Mutations in a minibinder against a bacterial Zona occludens toxin N-terminal domain-containing protein

Target sequence: MPGLIVGAYGYQRSGKTLIAFLLAEKYYKLGIPVYTNMLVDGYIHIEKLDDIPVNNTPKVLLLDEVQYFLDSRTWNDNQESSIFFNSIGKMNVLLLLTTIHPEMVEKRLRQQHNYVILVKSDPNFIYYRIKDNVRGTYKDFTLKKGPELFCRVRYDTNQVPSYVRCNRKKFNEKVSQCNIQRKHKRLSERSVL

Starting binder sequence: VSERERRDERERLRRLKERVLRLMLNFDNDDDADWMVDGDDDDDEDREFFRAIIAFFRRIAKEFFGRWLKRIDEAEEEADDEDRDR

Predicted complex (target, then binder):
């Protein structure tokens, strides 16, 4: 089962990180852990994807500016990116990602998004278009920029988020071991292969 | 045959399912937007924004927790099948 993926697309300072934070915060307040490459008070900072627990416990993965470590321009990275995101789905992860522009994100990864949030802004407003790729619908929303918005975020908009590494062999082995453990009893009874 | 192991797994799955259902209920009953809009006119615009996007947040949560419930139901079916086999 592919992972549940929500992507927010927009230029720097467009408000793409804000909407990803607001969604993650809904789960954080329920006591669900949020793993992120950002510095957010109360969220778990990561620099390696293999540090994320491989289990059925619900978790949120918030990755800011993924274009810096999920490069769309190399063939091997594109194939490995698809395998990576499919493996995250088996770990009971809600993936929230942001990027400057959809064309910088590999096409196959874009096609796996359940929701895409297009973000634009001017000095007074942030404009969101939330696309539901399952139903083929969208809705537009507008948020007024104001001092209360600044007071509610727990991240520094001027910080550069951490580059995230992945030992993909070790990560994929953890996911495979989880699947094998679920089927272990029935396969061992047959003793075939 | 490990009857104790089967009972322990069923109890674990039952507790996990109850936890998921509680998370889904608490997500729908979260009053954070009400707290955030207590105040002046700017709060009214924030309230409108949260109301306008809450359907999408709920849809995402329904899919996220729903996938988890489906996996629990499948595990329960496997445990029941093992009991019938023995």
């Amino acid at each position: 089962m592919p992972g549940l993926i929500v992507g927010a697309y927009g230029y720097q300072r467009s408000g793409k990180t804000l909407i990803a934070f607001l969604l993650a915060e809904k789960y954080y307040k329920l006591g669900i852990p949020v793993y992120t490459n950002m510095l957010v008070d109360g969220y778990i900072h990561i620099e390696k994807l293999d540090d994320i627990p491989v289990n059925n416990t619900p978790k949120v993965l918030l990755l800011d500016e993924v274009q810096y470590f999920l490069d769309s321009r190399t063939w091997n990275d594109n194939q490995e990116s698809s395998i990576f995101f499919n493996s995250i789905g088996k770990m009971n992860v809600l993936l929230l990602l942001t990027t400057i522009h959809p064309e910088m994100v590999e096409k196959r990864l874009r096609q796996q998004h359940n929701y895409v949030i297009l973000v634009k802004s001017d000095p007074n407003f942030i404009y969101y278009r939330i696309k539901d790729n399952v139903r083929g619908t969208y809705k537009d929303f507008t948020l007024k920029k104001g001092p209360e918005l600044f007071c509610r975020v727990r991240y520094d908009t001027n910080q550069v988020p951490s580059y995230v590494r992945c030992n993909r062999k070790k990560f994929n082995e953890k996911v495979s071991q989880c699947n094998i453990q679920r089927k272990h009893k029935r396969l061992s009874e047959r003793s075939v292969l | 045959v490990s009857e104790r192991e089967r009972r322990d797994e069923r109890e674990r799955l039952r507790r996990l399912k109850e936890r998921v259902l509680r998370l889904m209920l608490n997500f729908d009953n979260d009053d954070d937007a009400d707290w955030m809009v207590d105040g002046d006119d700017d709060d009214d615009e924030d309230r409108e924004f949260f109301r306008a996007i809450i359907a999408f947040f709920r849809r995402i949560a329904k899919e996220f927790f729903g996938r988890w419930l489906k996996r629990i139901d499948e595990a329960e079916e496997e445990a029941d099948d093992e009991d019938r086999d023995r």

All structures and binding effects described here are computed predictions, and none has been measured.

The first variant carries V1→M at the binder's N-terminus, where valine makes no stable contact with the target. It ranks level with the starting sequence, which remains the parent. The methionine reaches target E189, while binder R71 loses a hydrogen bond to target N56; neither change seems to matter much.

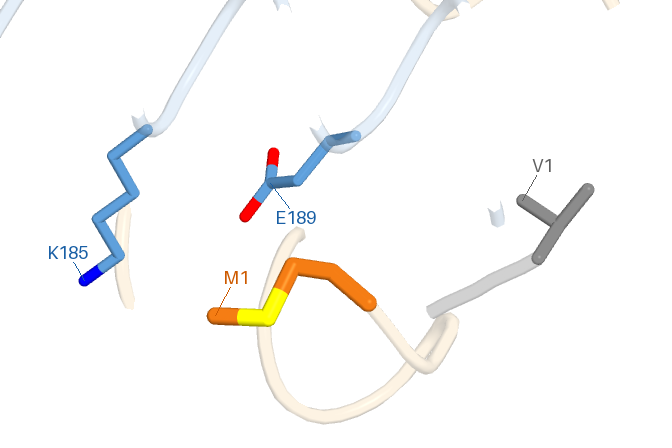
V1→M near target K185 and E189, with the old binder overlaid on the new pose, the old side chain gray, the new one orange and target residues blue. Each close-up shows one of several predicted models, with close polar atoms joined by dashes; some don't hold up in repeat predictions, and the text doesn't count them.

F57→Y alters a residue in the binder's second helix that lies against target I19, L22, L23 and K26. This variant is a far poorer predicted binder than the parent sequence and is discarded. It yields no reliable model of the complex. Tyrosine adds only a hydroxyl, so this largely hydrophobic site probably lacks either room or a hydrogen-bonding partner for that group.

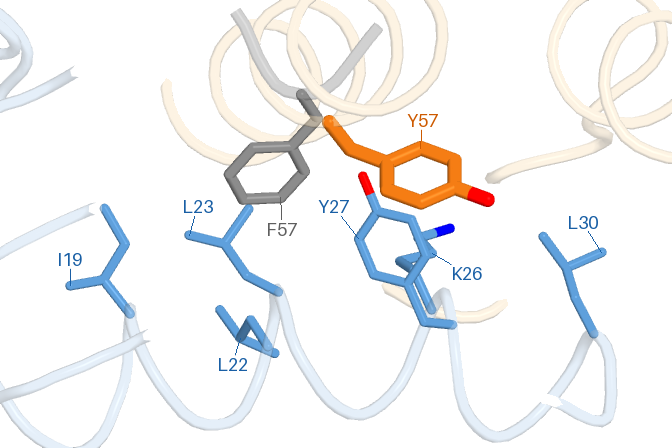
F57→Y with target I19, L22, L23, K26, Y27 and L30.

In the same helix, A52→S replaces an alanine resting on target F141. The variant scores about the same as the parent sequence and is not retained. Serine keeps the F141 contact, suggesting that a small side chain can be either polar or nonpolar here.

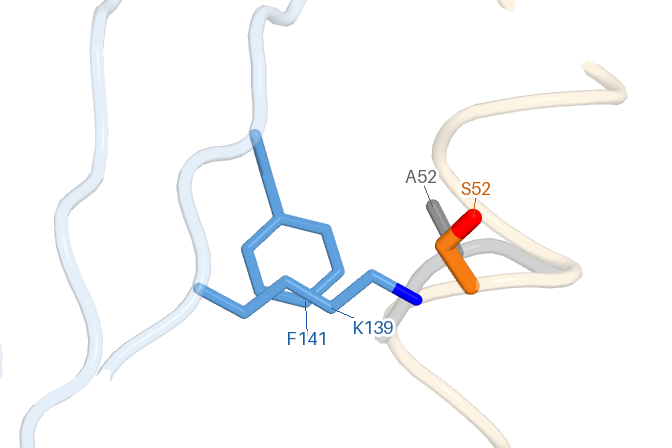
A52→S beside target K139 and F141.

F27→L changes a residue in the binder's first helix that covers target K26, Y27 and L30. The variant ranks lower, so the parent sequence stands. Leucine only grazes L30, and binder I53, F57 and I60 lose their respective contacts with target F141, I19 and V6, although binder F56 gains target L23. The broad aromatic ring likely spans this patch better and may help seat the second helix.

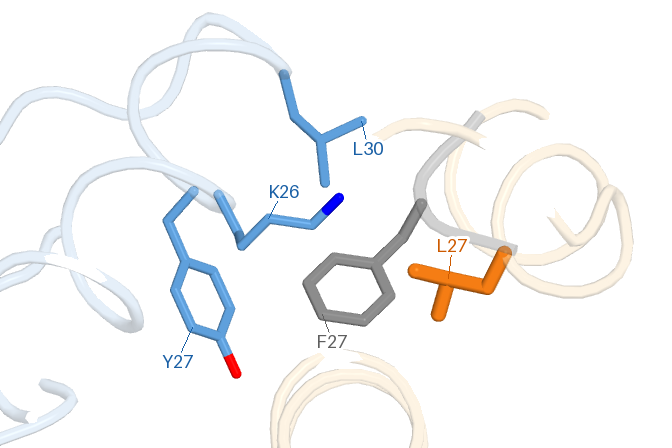
F27→L with target K26, Y27 and L30.

The next variant combines V1→M with R12→E in the first helix; neither original residue has a lasting target contact. Predicted binding is essentially unchanged, and the pair is left behind. Neither replacement engages the target, which may explain why the charge reversal is tolerated. New contacts elsewhere, from binder D34 to target R152 and binder I54 to target K26, bring no evident benefit.

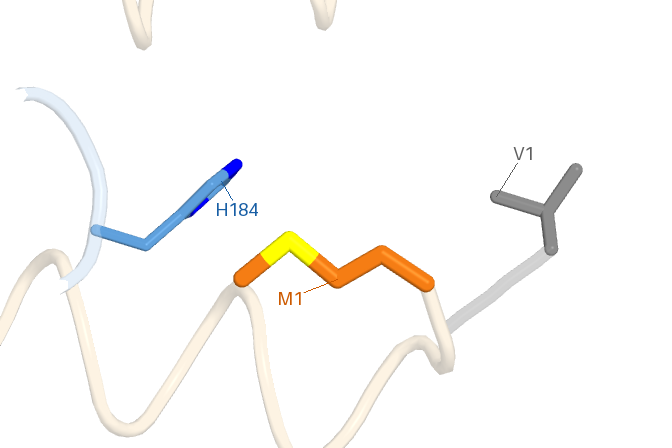
V1→M near target H184, with the old binder superimposed on the new pose.

Late in the second helix, E78→R reverses the charge of a glutamate that only brushes target R186. It scores on a par with the parent sequence, which is kept. The arginine finds no consistent partner, and the original contact was presumably too marginal to be missed.

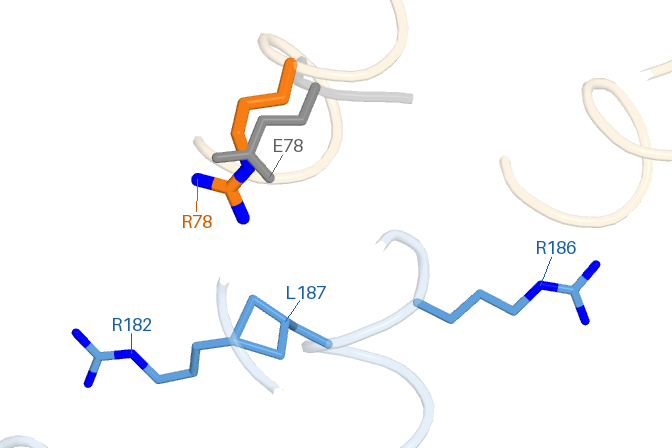
E78→R with target R182, R186 and L187.

F50→Y and E82→A are made together in the second helix, where F50 leans on target L22 and E82 lightly touches target R186. The variant ranks alongside the parent sequence and is not adopted. Neither new residue holds a target contact. The hydroxyl is tolerated here, unlike at binder position 57, perhaps because position 50 is nearer the edge of the interface.

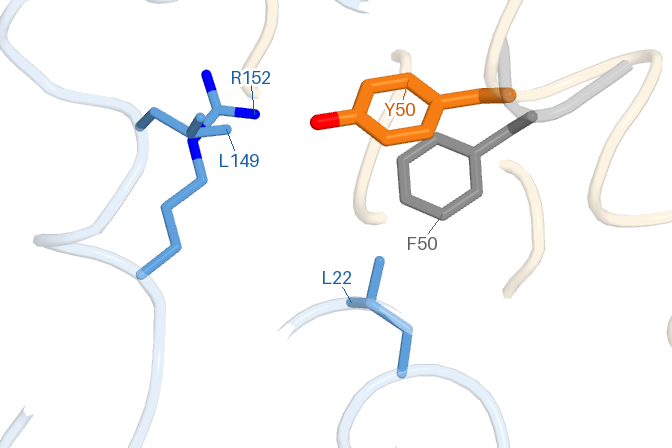
F50→Y with target L22, L149 and R152.

F64→R replaces a second-helix phenylalanine nestled among target L4, Y27, P58, N92, V93 and L94. The variant scores far below the parent sequence and is dropped. No dependable pose emerges. A plausible cause is the cost of placing a long, positively charged side chain in a mostly nonpolar pocket.

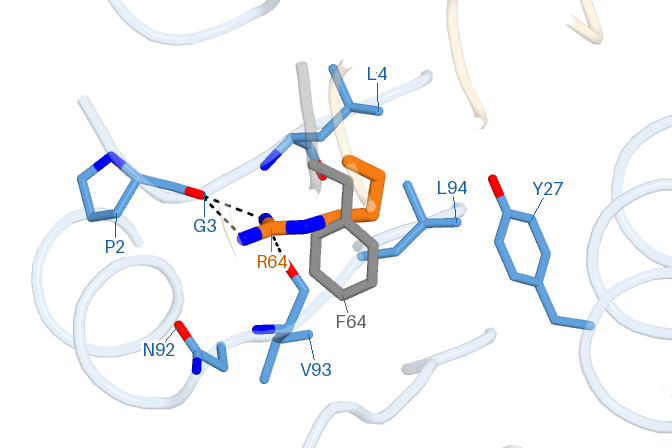
F64→R with target P2, G3, L4, Y27, N92, V93 and L94.

V1→M is next paired with D46→N, early in the second helix. The valine has no regular target partner, and the aspartate just reaches target L143. This variant is a better predicted binder and becomes the parent sequence, with both mutations carried forward. Binder N46 packs against target L143 and K144 and hydrogen-bonds to the K144 backbone, while binder M1 stays unengaged. Since V1→M alone made no difference, D46→N is the likely source of the gain. A neutral amide can donate a hydrogen bond, which a carboxylate cannot, and may sit more easily near target E148.

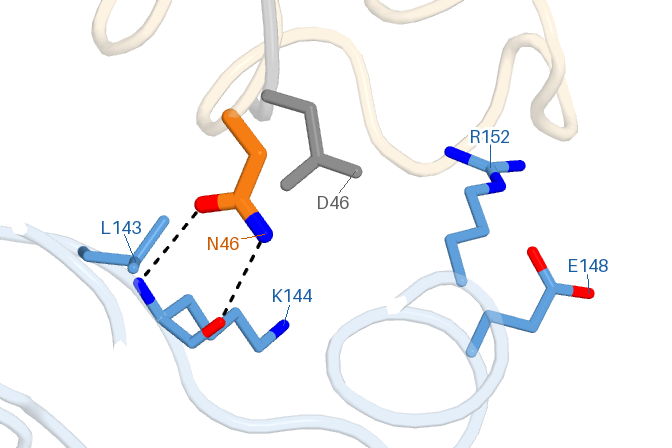
D46→N with target L143, K144, E148 and R152.

The following variant joins D38→P, at a binder loop residue in slight contact with target R152, to F64→K, in the pocket lined by target L4, Y27, P58, N92, V93 and L94. It ranks far lower than the parent sequence, and neither mutation is kept. The proline has no stable target contact. The lysine touches target L4 and L94 and hydrogen-bonds to the V93 backbone, but loses the rest of the pocket. Burying its charge would fit the F64→R result, although proline could also distort the loop, and the two effects cannot be separated.

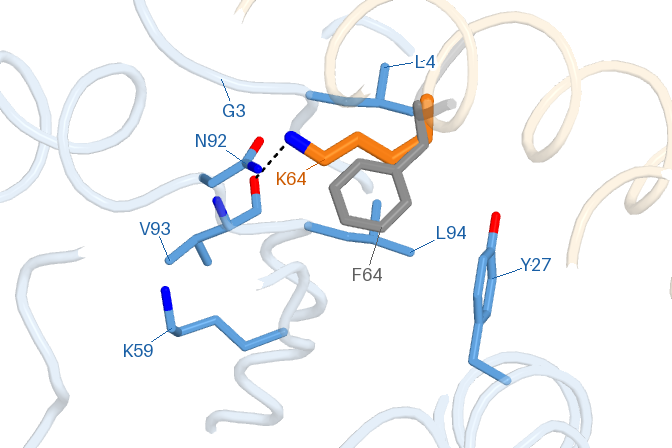
F64→K with target G3, L4, Y27, K59, N92, V93 and L94.

D8→E lengthens an acidic side chain in the first helix that does not engage the target. The variant ranks much like the parent sequence, which stays in place. Glutamate likewise makes no stable contact, so little effect would be expected from this conservative exchange.

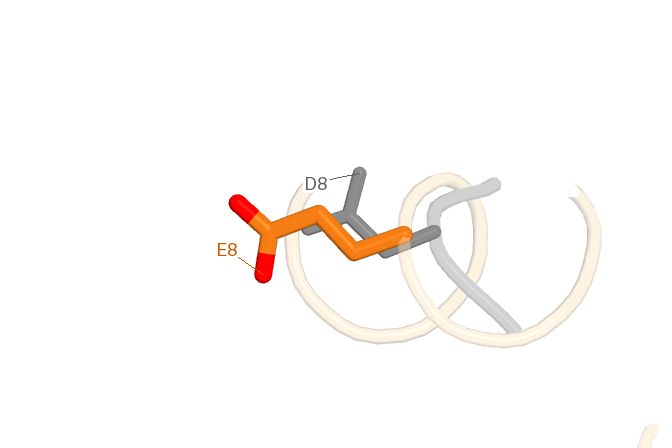
D8→E, with no target residue close enough to be drawn.

R67→K alters a second-helix arginine that lies on target M1 and L4 and hydrogen-bonds to the backbone of target P2 and G3. It is neither a better nor a poorer predicted binder and is not taken forward. Lysine merely skims those residues and loses the hydrogen bonds. These bonds to the target's N-terminus may contribute little, possibly because water competes for them.

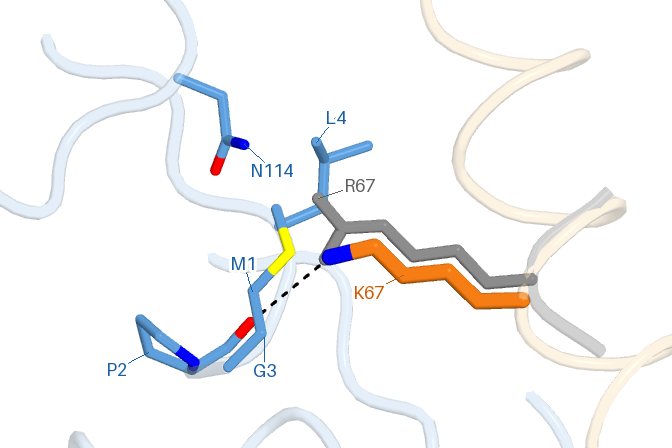
R67→K with target M1, P2, G3, L4 and N114.

D40→T changes a binder loop residue with no steady partner in the current parent. It comes with R59→Q in the second helix, where arginine contacts target Y115 and forms a salt bridge with target D132, but also lies near the positive target R135. The variant scores level with the parent sequence and is set aside. Threonine grazes target E148, and glutamine hydrogen-bonds to target Y115 and D132. Those bonds and relief from charge repulsion may offset the lost salt bridge, though neither mutation is tested alone.

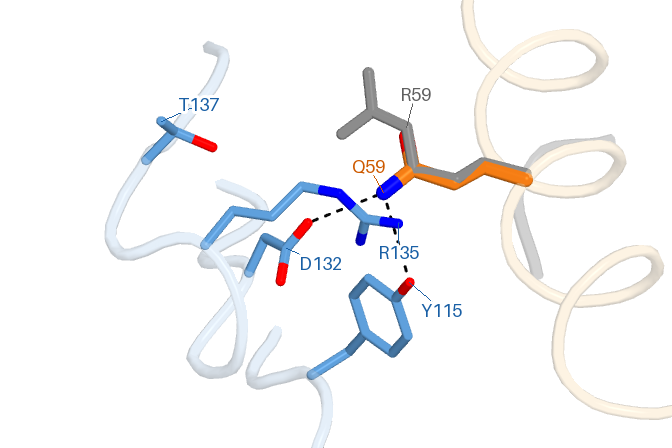
R59→Q with target Y115, D132, R135 and T137.

F64→N replaces the phenylalanine surrounded by target L4, Y27, P58, N92, V93 and L94. The variant scores above the parent sequence and takes its place. Asparagine retains contact with target L4, Y27 and L94 and adds a hydrogen bond to Y27, while binder A61 loses its backbone bond to that tyrosine. The first helix also gains contacts, with binder L16 meeting target N56 and T57 and binder V20 meeting target P58. Unlike arginine or lysine, asparagine is short and uncharged, so it may satisfy the tyrosine without burying a charge and leave room for the first helix to approach.

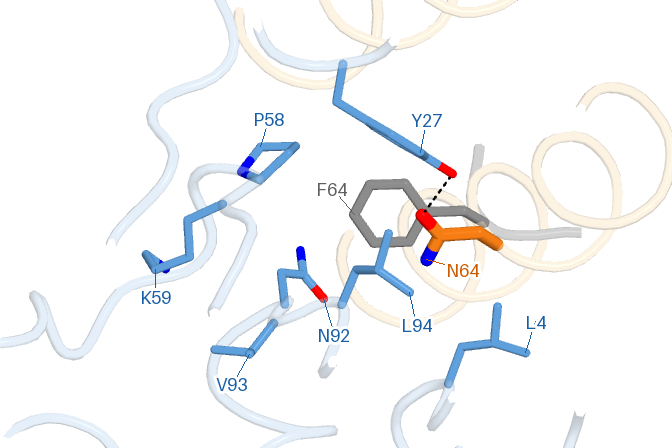
F64→N with target L4, Y27, P58, K59, N92, V93 and L94.

F49→V shrinks a second-helix residue that spreads over target Y128, F141, T142 and L143. The variant ranks about equal to the parent sequence and is not kept. Valine holds T142 and L143 but loses both aromatic partners. New contacts from binder F50 to target L149 and binder R59 to target T137 may compensate, but the contacts do not clearly explain this tolerance.

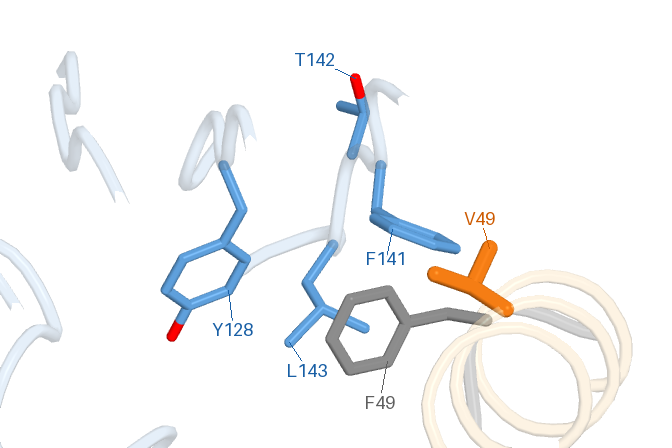
F49→V with target Y128, F141, T142 and L143.

The best design carries V1→M, D46→N and F64→N and is a far better predicted binder than the starting sequence, with a confidently modelled interface.

Final binder sequence: MSERERRDERERLRRLKERVLRLMLNFDNDDDADWMVDGDDDDDENREFFRAIIAFFRRIAKENFGRWLKRIDEAEEEADDEDRDR

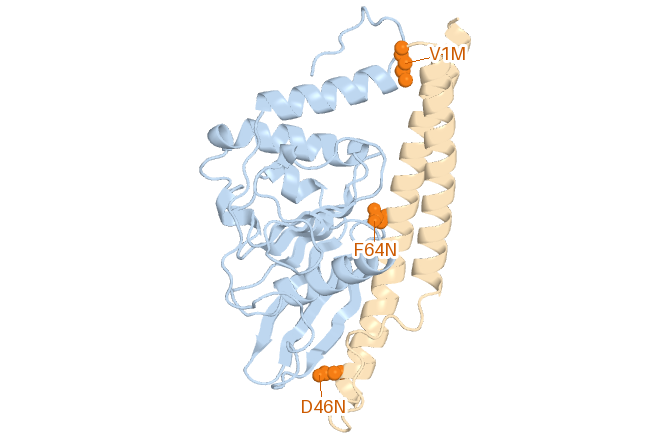
The final complex, with the target pale blue, the binder pale orange and side chains that differ from the start shown as orange spheres.

The predictions favor a binder that lays a hydrophobic helix face along target I19, L22, L23, Y115, I130 and F141. Binder F57 is central to that face and is best kept as phenylalanine, flanked by I53, F56 and I60, which were not varied. On the first helix, binder position 27 favors phenylalanine over leucine for covering target K26, Y27 and L30. Short, neutral amides are preferred at binder position 46, which bonds to the target K144 backbone, and at position 64, which bonds to target Y27 from within a largely nonpolar pocket.

Binder positions 49, 50, 52, 59 and 67 touch the target but tolerate the substitutions tried, as do the peripheral positions 1, 8, 12, 40, 78 and 82. The predictions argue against a hydroxyl on the ring at position 57, a smaller aliphatic residue at 27, and a long, positively charged side chain at 64.